Side-chain requirements of an antibody Fv designed against an acetyl-CoA dehydrogenase-like domain

The target is a gammaproteobacterial acetyl-CoA dehydrogenase-like C-terminal domain-containing protein: MFADEIRHFTANASAELGEFTQPLNAAVDTLDELTAWLLDRAQGNPNEIGAASVEYLQVFGYTAYAYMWALMAKAAIGKATEDDFYAGKLGTARFYFARLLPRIHSLSASVKAGSESLYELDVAHF

The starting antibody Fv is: VH: QVQLVQSGAEVKKPGASVKVSCKASGYIFRFGYMHWVRQAPGQGLEWMGYIFPKSGEEKYNEKFKGKATMTSDTSASTAYMELSSLRSDDTAVYYCARKRSGGMYLHYWGQGTTVTVSS VL: DIVMTQSPSTLSASVGDRVTITCKASQSVYKYLAWYQQKPGKAPKLLISDTSSLQSGVPSRFSGSGSGTEFTLTISSLQPDDFATYFCQQAGNLFQTFGQGTKLEIK

Backbone model:
């Protein structure tokens, strides 16, 4: 499975890749938690899948791109000091992890908040 | 809110085994890594390893391979750490701990379980 | 493995003093360093994540700085409640390596 592949990569990566593999492992933790949260909520109400599916897919996409950039960083890190192409790839990977990947935090909050606001209403509150 | 509640203190003889439990609440247990940390009397903290309950994936500090076995029961939201062939230098406080969702650091800690190995 | 070395092992100071604890890593851990406080008989408490980010409820007198291999925890004006042992912990890889601890004793 996709998450298992990423966890295998991060568990076996060299320490020199830690700037990528640590936040990547955190991102896949977030994705797994959202997947389980959605599946548990959707068993009782399929509308929860529709309400959160865009934001969930965005978290999935950001995580998948983070994995691709971590693989590129692995290929580049030993070559970056002698080849501008690999230095450029490494710089782009660092940009992605610093500026784009953190967007999953707000998207994750949106997945949970949307479903909570729809389904936490209680007869006692009316 | 996340809570980790560990089993009580244990006194064991050398050569015995002990199984420490850590009951978790306040999060989806199967997707939370559970870490174990040892602290010998008057000493610092030693990371022992983790288990990922959904897959059963385990990772151990080299020092504790063959000594510690980490398992979990997802239906009971409980992680376990078993120490085998106990020696006096296994006397320590053992903590379960977990990261915050999507975090990298041990934010939530159990109260600790004292294991005393004496003849 | 990444080895974390703290200094000093023991630090004595008076209420109101500024104290600094140092943590050195055997190789770069980038910004991925945490500080924990532990009081006798209690579990460790996370104070600072990612070198300098204070956890909720941690007093602003605590601060962290550094990068790569060398990091500091600073308490700007020591209070009686700050008597404890402090640990650094690296997250530059999936191992959770701790420093050996610094015991802060208040005079």
């Amino acid at each position: 499975m996709f998450a298992d592949e990423i966890r295998h990569f991060t568990a076996n990566a060299s320490a020199e890749l830690g700037e990528f593999t640590q936040p990547l492992n955190a991102a896949v933790d977030t994705l797994d938690e959202l997947t389980a949260w959605l599946l548990d909520r959707a068993q009782g109400n399929p509308n929860e899948i529709g309400a959160a599916s865009v934001e969930y897919l965005q978290v999935f996409g950001y995580t998948a791109y983070a994995y691709m950039w971590a693989l590129m960083a692995k290929a580049a890190i030993g070559k970056a000091t002698e080849d501008d192409f690999y230095a450029g790839k490494l710089g782009t990977a660092r940009f992605y992890f610093a500026r784009l990947l953190p967007r999953i935090h707000s998207l994750s909050a949106s997945v949970k908040a949307g479903s909570e606001s729809l389904y936490e209403l209680d007869v006692a509150h009316f | 809110q996340v809570q980790l509640v560990q089993s009580g203190a244990e006194v064991k003889k050398p050569g015995a085994s002990v199984k420490v439990s850590c009951k978790a609440s306040g999060y989806i247990f199967r997707f939370g890594y559970m870490h174990w940390v040892r602290q010998a009397p008057g000493q610092g903290l030693e990371w022992m390893g983790y288990i990922f309950p959904k897959s059963g994936e385990e990772k151990y500090n080299e020092k504790f391979k063959g000594k510690a076995t980490m398992t979990s029961d997802t239906s009971a939201s409980t992680a376990y750490m078993e120490l085998s062939s106990l020696r006096s230098d296994d006397t320590a406080v053992y903590y379960c701990a977990r990261k915050r969702s999507g975090g990298m650091y041990l934010h939530y800690w159990g109260q600790g379980t004292t294991v005393t190995v004496s003849s | 493995d990444i080895v974390m070395t703290q200094s000093p092992s023991t630090l004595s100071a008076s209420v109101g003093d500024r104290v600094t604890i140092t943590c050195k890593a055997s190789q770069s851990v980038y910004k991925y360093l945490a500080w924990y406080q532990q009081k006798p008989g209690k579990a460790p408490k996370l104070l600072i994540s990612d070198t300098s980010s204070l956890q909720s409820g941690v007093p602003s007198r605590f601060s962290g700085s550094g990068s790569g291999t060398e990091f500091t925890l600073t308490i700007s004006s020591l209070q009686p409640d700050d008597f404890a042992t402090y640990f650094c912990q690296q997250a530059g890889n999936l191992f959770q390596t701790f420093g050996q601890g610094t015991k802060l004793e208040i005079k």

The site is mostly helical and rich in acidic residues, spanning D4 to A36 and including H105, with A15 and E16 in a loop. Target residues are unprefixed, while H: and L: mark the heavy and light chains, each numbered sequentially. All structures and outcomes are computed, so experiments might show different effects.

1. The first mutant pairs H:G102V with L:G92Y. The heavy-chain glycine grazes A26, D29 and T30, and the light-chain glycine A15, G18 and Q22. Predicted affinity falls sharply from the start. No reliable pose emerges, perhaps because one site lacks room for the added side chain.

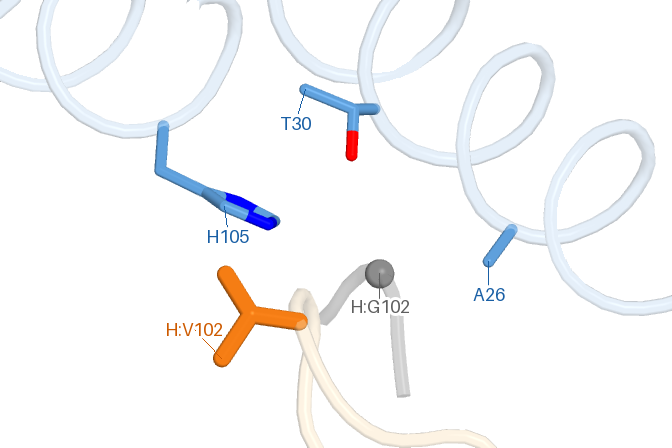
H:G102V overlaid on the earlier pose near A26, T30 and H105, with the old residue gray, the new orange and the target blue. Throughout, dashed lines are the polar contacts of just the one model drawn; the discussion ignores those that don't recur across predictions.

2. L:Y32R replaces a ring lying against E19, Q22 and P23, and L:N93Q lengthens a residue whose backbone hydrogen-bonds to Q22. The calculation strongly disfavors the pair. The complex is uncertain, but flexible arginine may substitute poorly for a flat aromatic surface.

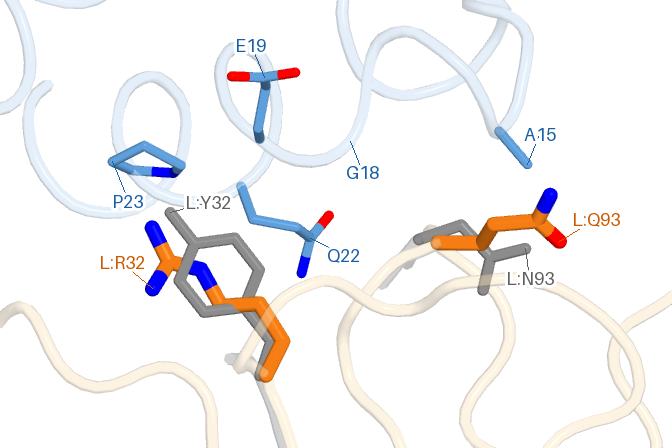
L:Y32R and L:N93Q overlaid on the earlier pose beside A15, G18, E19, Q22 and P23.

3. In CDR-H3, H:G103Y enlarges a glycine that skims A26, while H:M104L alters a contact with Q22. This mutant ranks better and becomes the working design. H:Y103 packs against H105 and H:L104 retains Q22, although L:Y32 loses it. The new ring contact plausibly helps, but neither swap is tested alone.

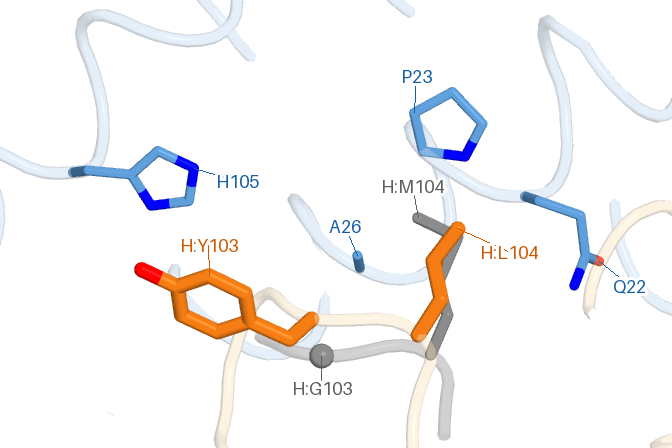
H:G103Y and H:M104L with Q22, P23, A26 and H105.

4. H:Y33N removes a tyrosine that hydrogen-bonds to R7 and N25 and touches D29; L:L94S removes a leucine resting on A11. The swaps are predicted to be highly deleterious. No dependable binding mode results, possibly because the shorter polar side chains cannot reach those partners.

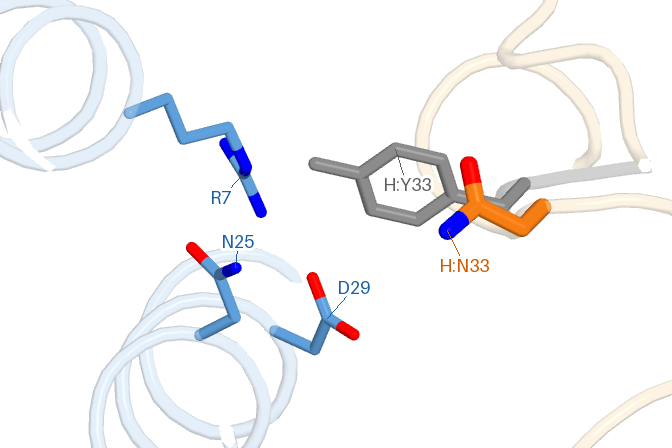
H:Y33N with R7, N25 and D29.

5. Next come H:G102L and L:Y32H. The glycine brushes A26, D29, T30 and H105, while the tyrosine covers E19 and P23 and hydrogen-bonds to the E19 backbone. The mutant ranks far worse. Its placement is unresolved, and either helix crowding or lost tyrosine contacts could be responsible.

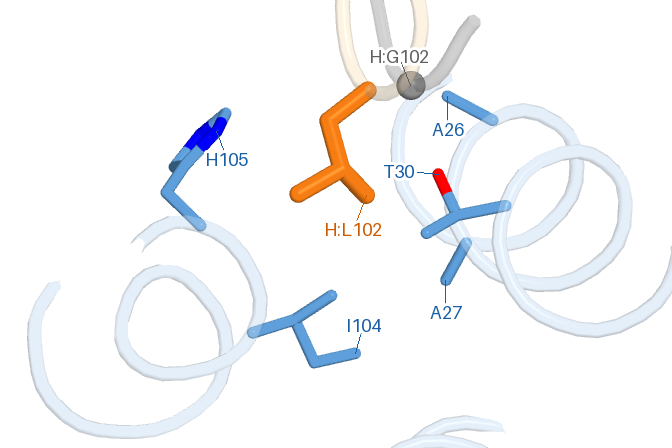
H:G102L among A26, A27, T30, I104 and H105.

6. H:G102F puts a ring at the same helix-facing glycine, and L:N93T branches a residue whose backbone bonds to Q22. Predicted affinity drops steeply. Again no pose is trustworthy. Three larger replacements now suggest that H:G102 has little space, although each has a companion swap.

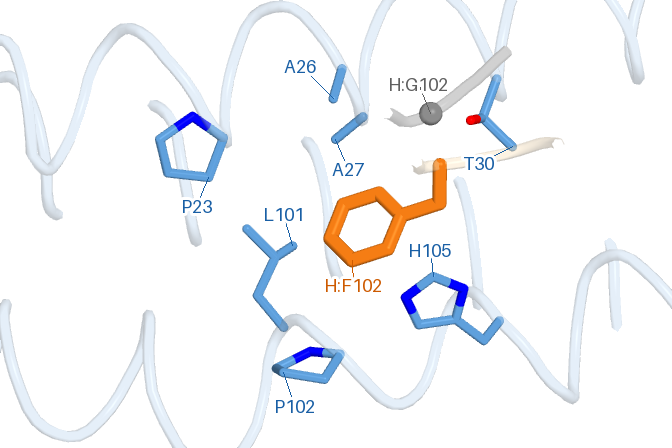
H:G102F near P23, A26, T30 and H105.

7. H:I28M changes a contact with A36, and H:L104Y one with Q22. Together they are strongly disfavored. The calculation settles on no clear complex; tyrosine may be too bulky where methionine and leucine both fit.

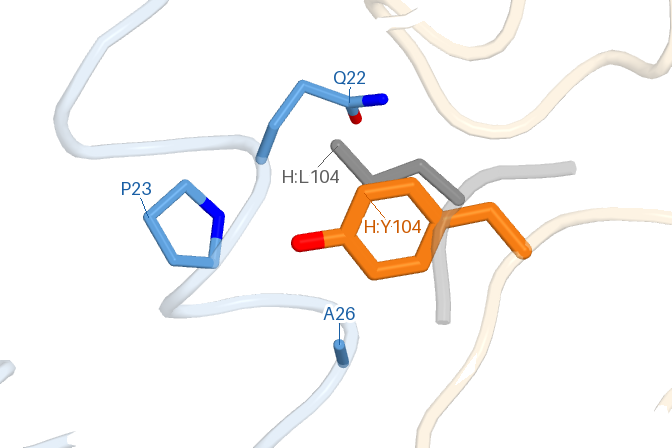
H:L104Y with Q22, P23 and A26.

8. L:Y30L replaces a tyrosine that lies on G18 and E19 and hydrogen-bonds to the E16 backbone, while L:L94F enlarges the residue touching A11. The mutant ranks much worse. With no reliable geometry, loss of the tyrosine's ring and hydroxyl is only a tentative explanation.

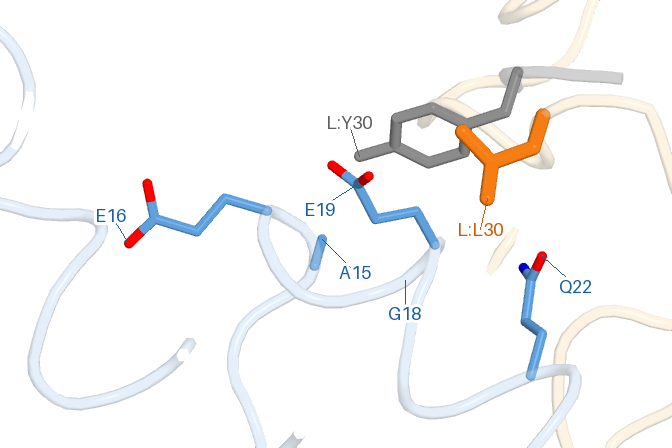
L:Y30L beside A15, E16, G18, E19 and Q22.

9. H:E57L replaces a glutamate at the fringe of R7 and A11, and H:S101T a serine hydrogen-bonded to E33 and the D29 backbone. The pair is predicted to be beneficial and joins the working design. H:L57 packs against R7, H8 and A11, while H:T101 keeps the E33 bond and packs against D29 and E33. CDR-L3 also gains contacts with T10, A15 and Q22. Added nonpolar surface, and one less negative charge facing an acidic target, may both contribute.

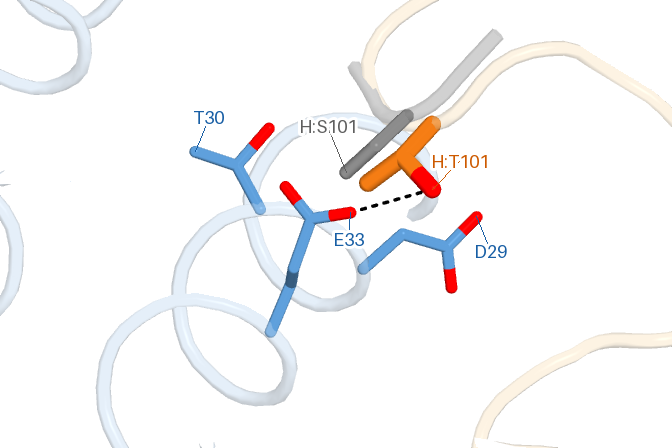
H:S101T with D29, T30 and E33.

10. H:Y33V shortens the tyrosine bonded to R7 and N25, and L:A91Y enlarges an alanine whose backbone bonds to Q22. Predicted affinity falls. L:Y91 preserves its bond, but H:V33 scarcely reaches R7 and D29, making the lost tyrosine bonds a likely cause.

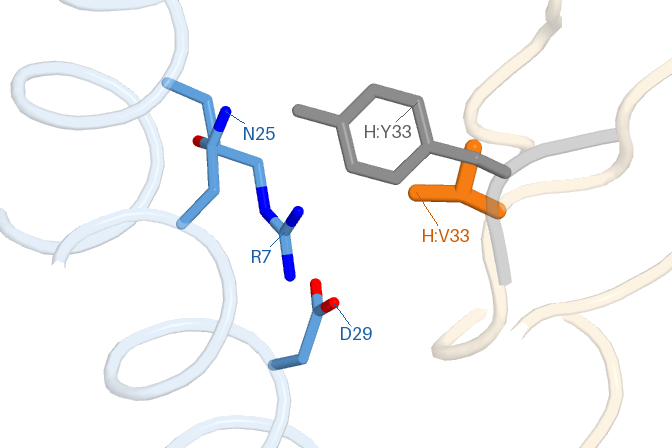
H:Y33V with R7, N25 and D29.

11. H:F31L removes a ring from D32 and A36, while L:L94F replaces a leucine now contacting T10, Q22 and N25. The calculation favors this mutant, and both swaps are carried forward. H:L31 keeps only D32, L:F94 merely grazes Q22, and the H:K54–D4 salt bridge and L:Y30–E19 hydrogen bond disappear. These contacts do not explain the gain. Tolerance of L:F94 here does, however, point toward L:Y30L as the problem in mutant 8.

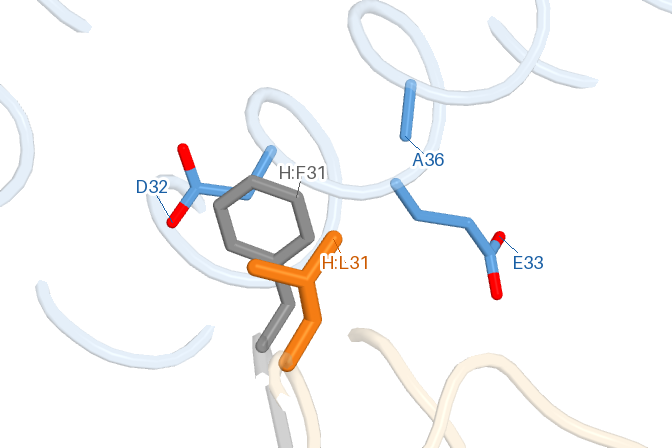
H:F31L with D32, E33 and A36.

12. L:A91V alters the alanine whose backbone bonds to Q22, and L:G92L a glycine loosely adjoining A15, G18, E19 and Q22. The effect is predicted to be roughly neutral, so the working design stands. L:V91 keeps its bond and L:L92 packs against A15 and G18. Hydrogen bonds appear from H:K59 to N12 and L:Y30 to E19, but L:N93 loses its bond to Q22, perhaps offsetting the gains.

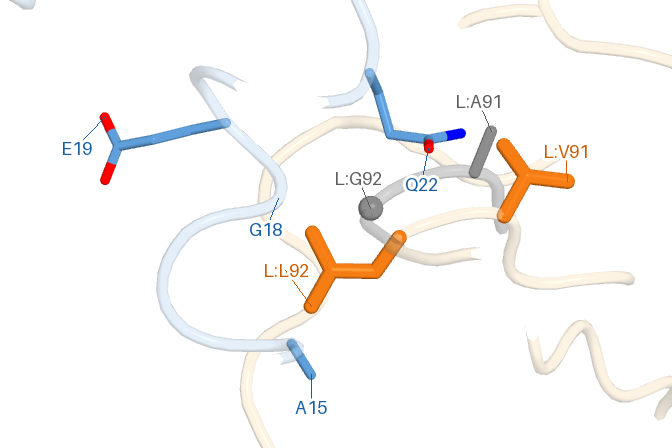
L:A91V and L:G92L with A15, G18, E19 and Q22.

13. In CDR-H2, H:L57Y replaces the leucine on R7 and A11, and H:K59I a lysine that lies against A11 and hydrogen-bonds to its backbone. Predicted affinity falls substantially. H:Y57 retains only A11, and H:I59 makes no lasting contact. Isoleucine's side chain cannot donate a hydrogen bond, which probably compounds the lost R7 packing.

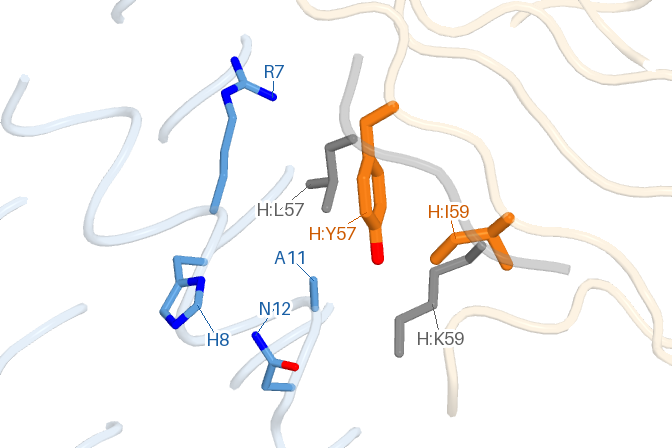
H:L57Y and H:K59I with R7, H8, A11 and N12.

14. H:Y33L replaces the partner of R7 and N25, while H:Y103W expands the ring on H105. This mutant ranks far worse. Tryptophan still meets H105, but H:L33 disengages, and H:L57 and H:K59 lose A11. The tyrosine at H:33 may therefore help seat neighboring CDR-H2.

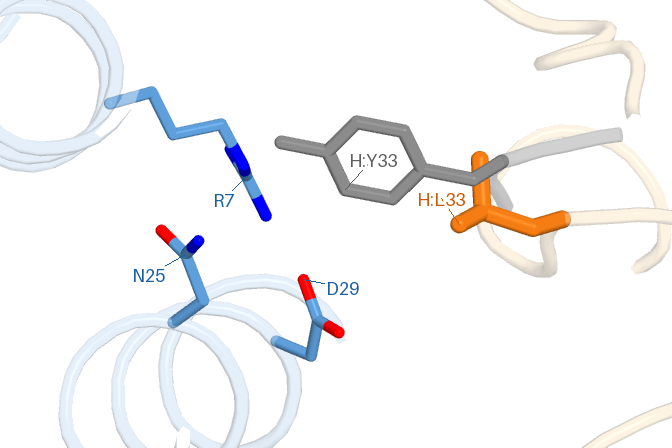
H:Y33L with R7, N25 and D29.

The best design is mutant 11, which carries H:F31L, H:E57L, H:S101T, H:G103Y, H:M104L and L:L94F. It ranks far better than the start, and its interface is confidently predicted.

Its sequence is: VH: QVQLVQSGAEVKKPGASVKVSCKASGYIFRLGYMHWVRQAPGQGLEWMGYIFPKSGLEKYNEKFKGKATMTSDTSASTAYMELSSLRSDDTAVYYCARKRTGYLYLHYWGQGTTVTVSS VL: DIVMTQSPSTLSASVGDRVTITCKASQSVYKYLAWYQQKPGKAPKLLISDTSSLQSGVPSRFSGSGSGTEFTLTISSLQPDDFATYFCQQAGNFFQTFGQGTKLEIK

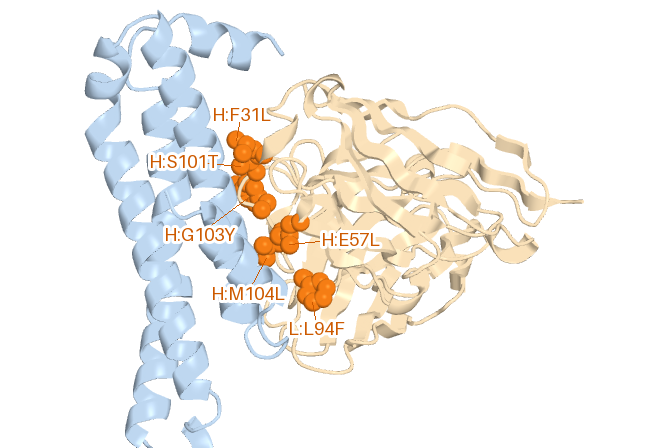
The final complex, with the target pale blue, the binder pale orange and side chains that differ from the start as orange spheres.

Because every swap is paired, preferences at single positions remain inferences. Around R7, A11 and N25, the predictions favor long hydrogen-bond donors at H:Y33 and H:K59, supported by nonpolar H:F52 and H:L57. Along D29 to E33 they favor a small hydroxyl-bearing residue at H:T101 and a nonpolar one at H:L31, with an aromatic H:Y103 reaching H105. Q22 is best served by aliphatic H:L104 and backbone bonds from L:A91 and L:N93, while the rings of L:Y30 and L:Y32 cover E19 and P23. The calculations argue against bulk at H:G102, tyrosine at H:104, the H:L57Y and H:K59I pair, and replacing the tyrosines at H:33, L:30 and L:32.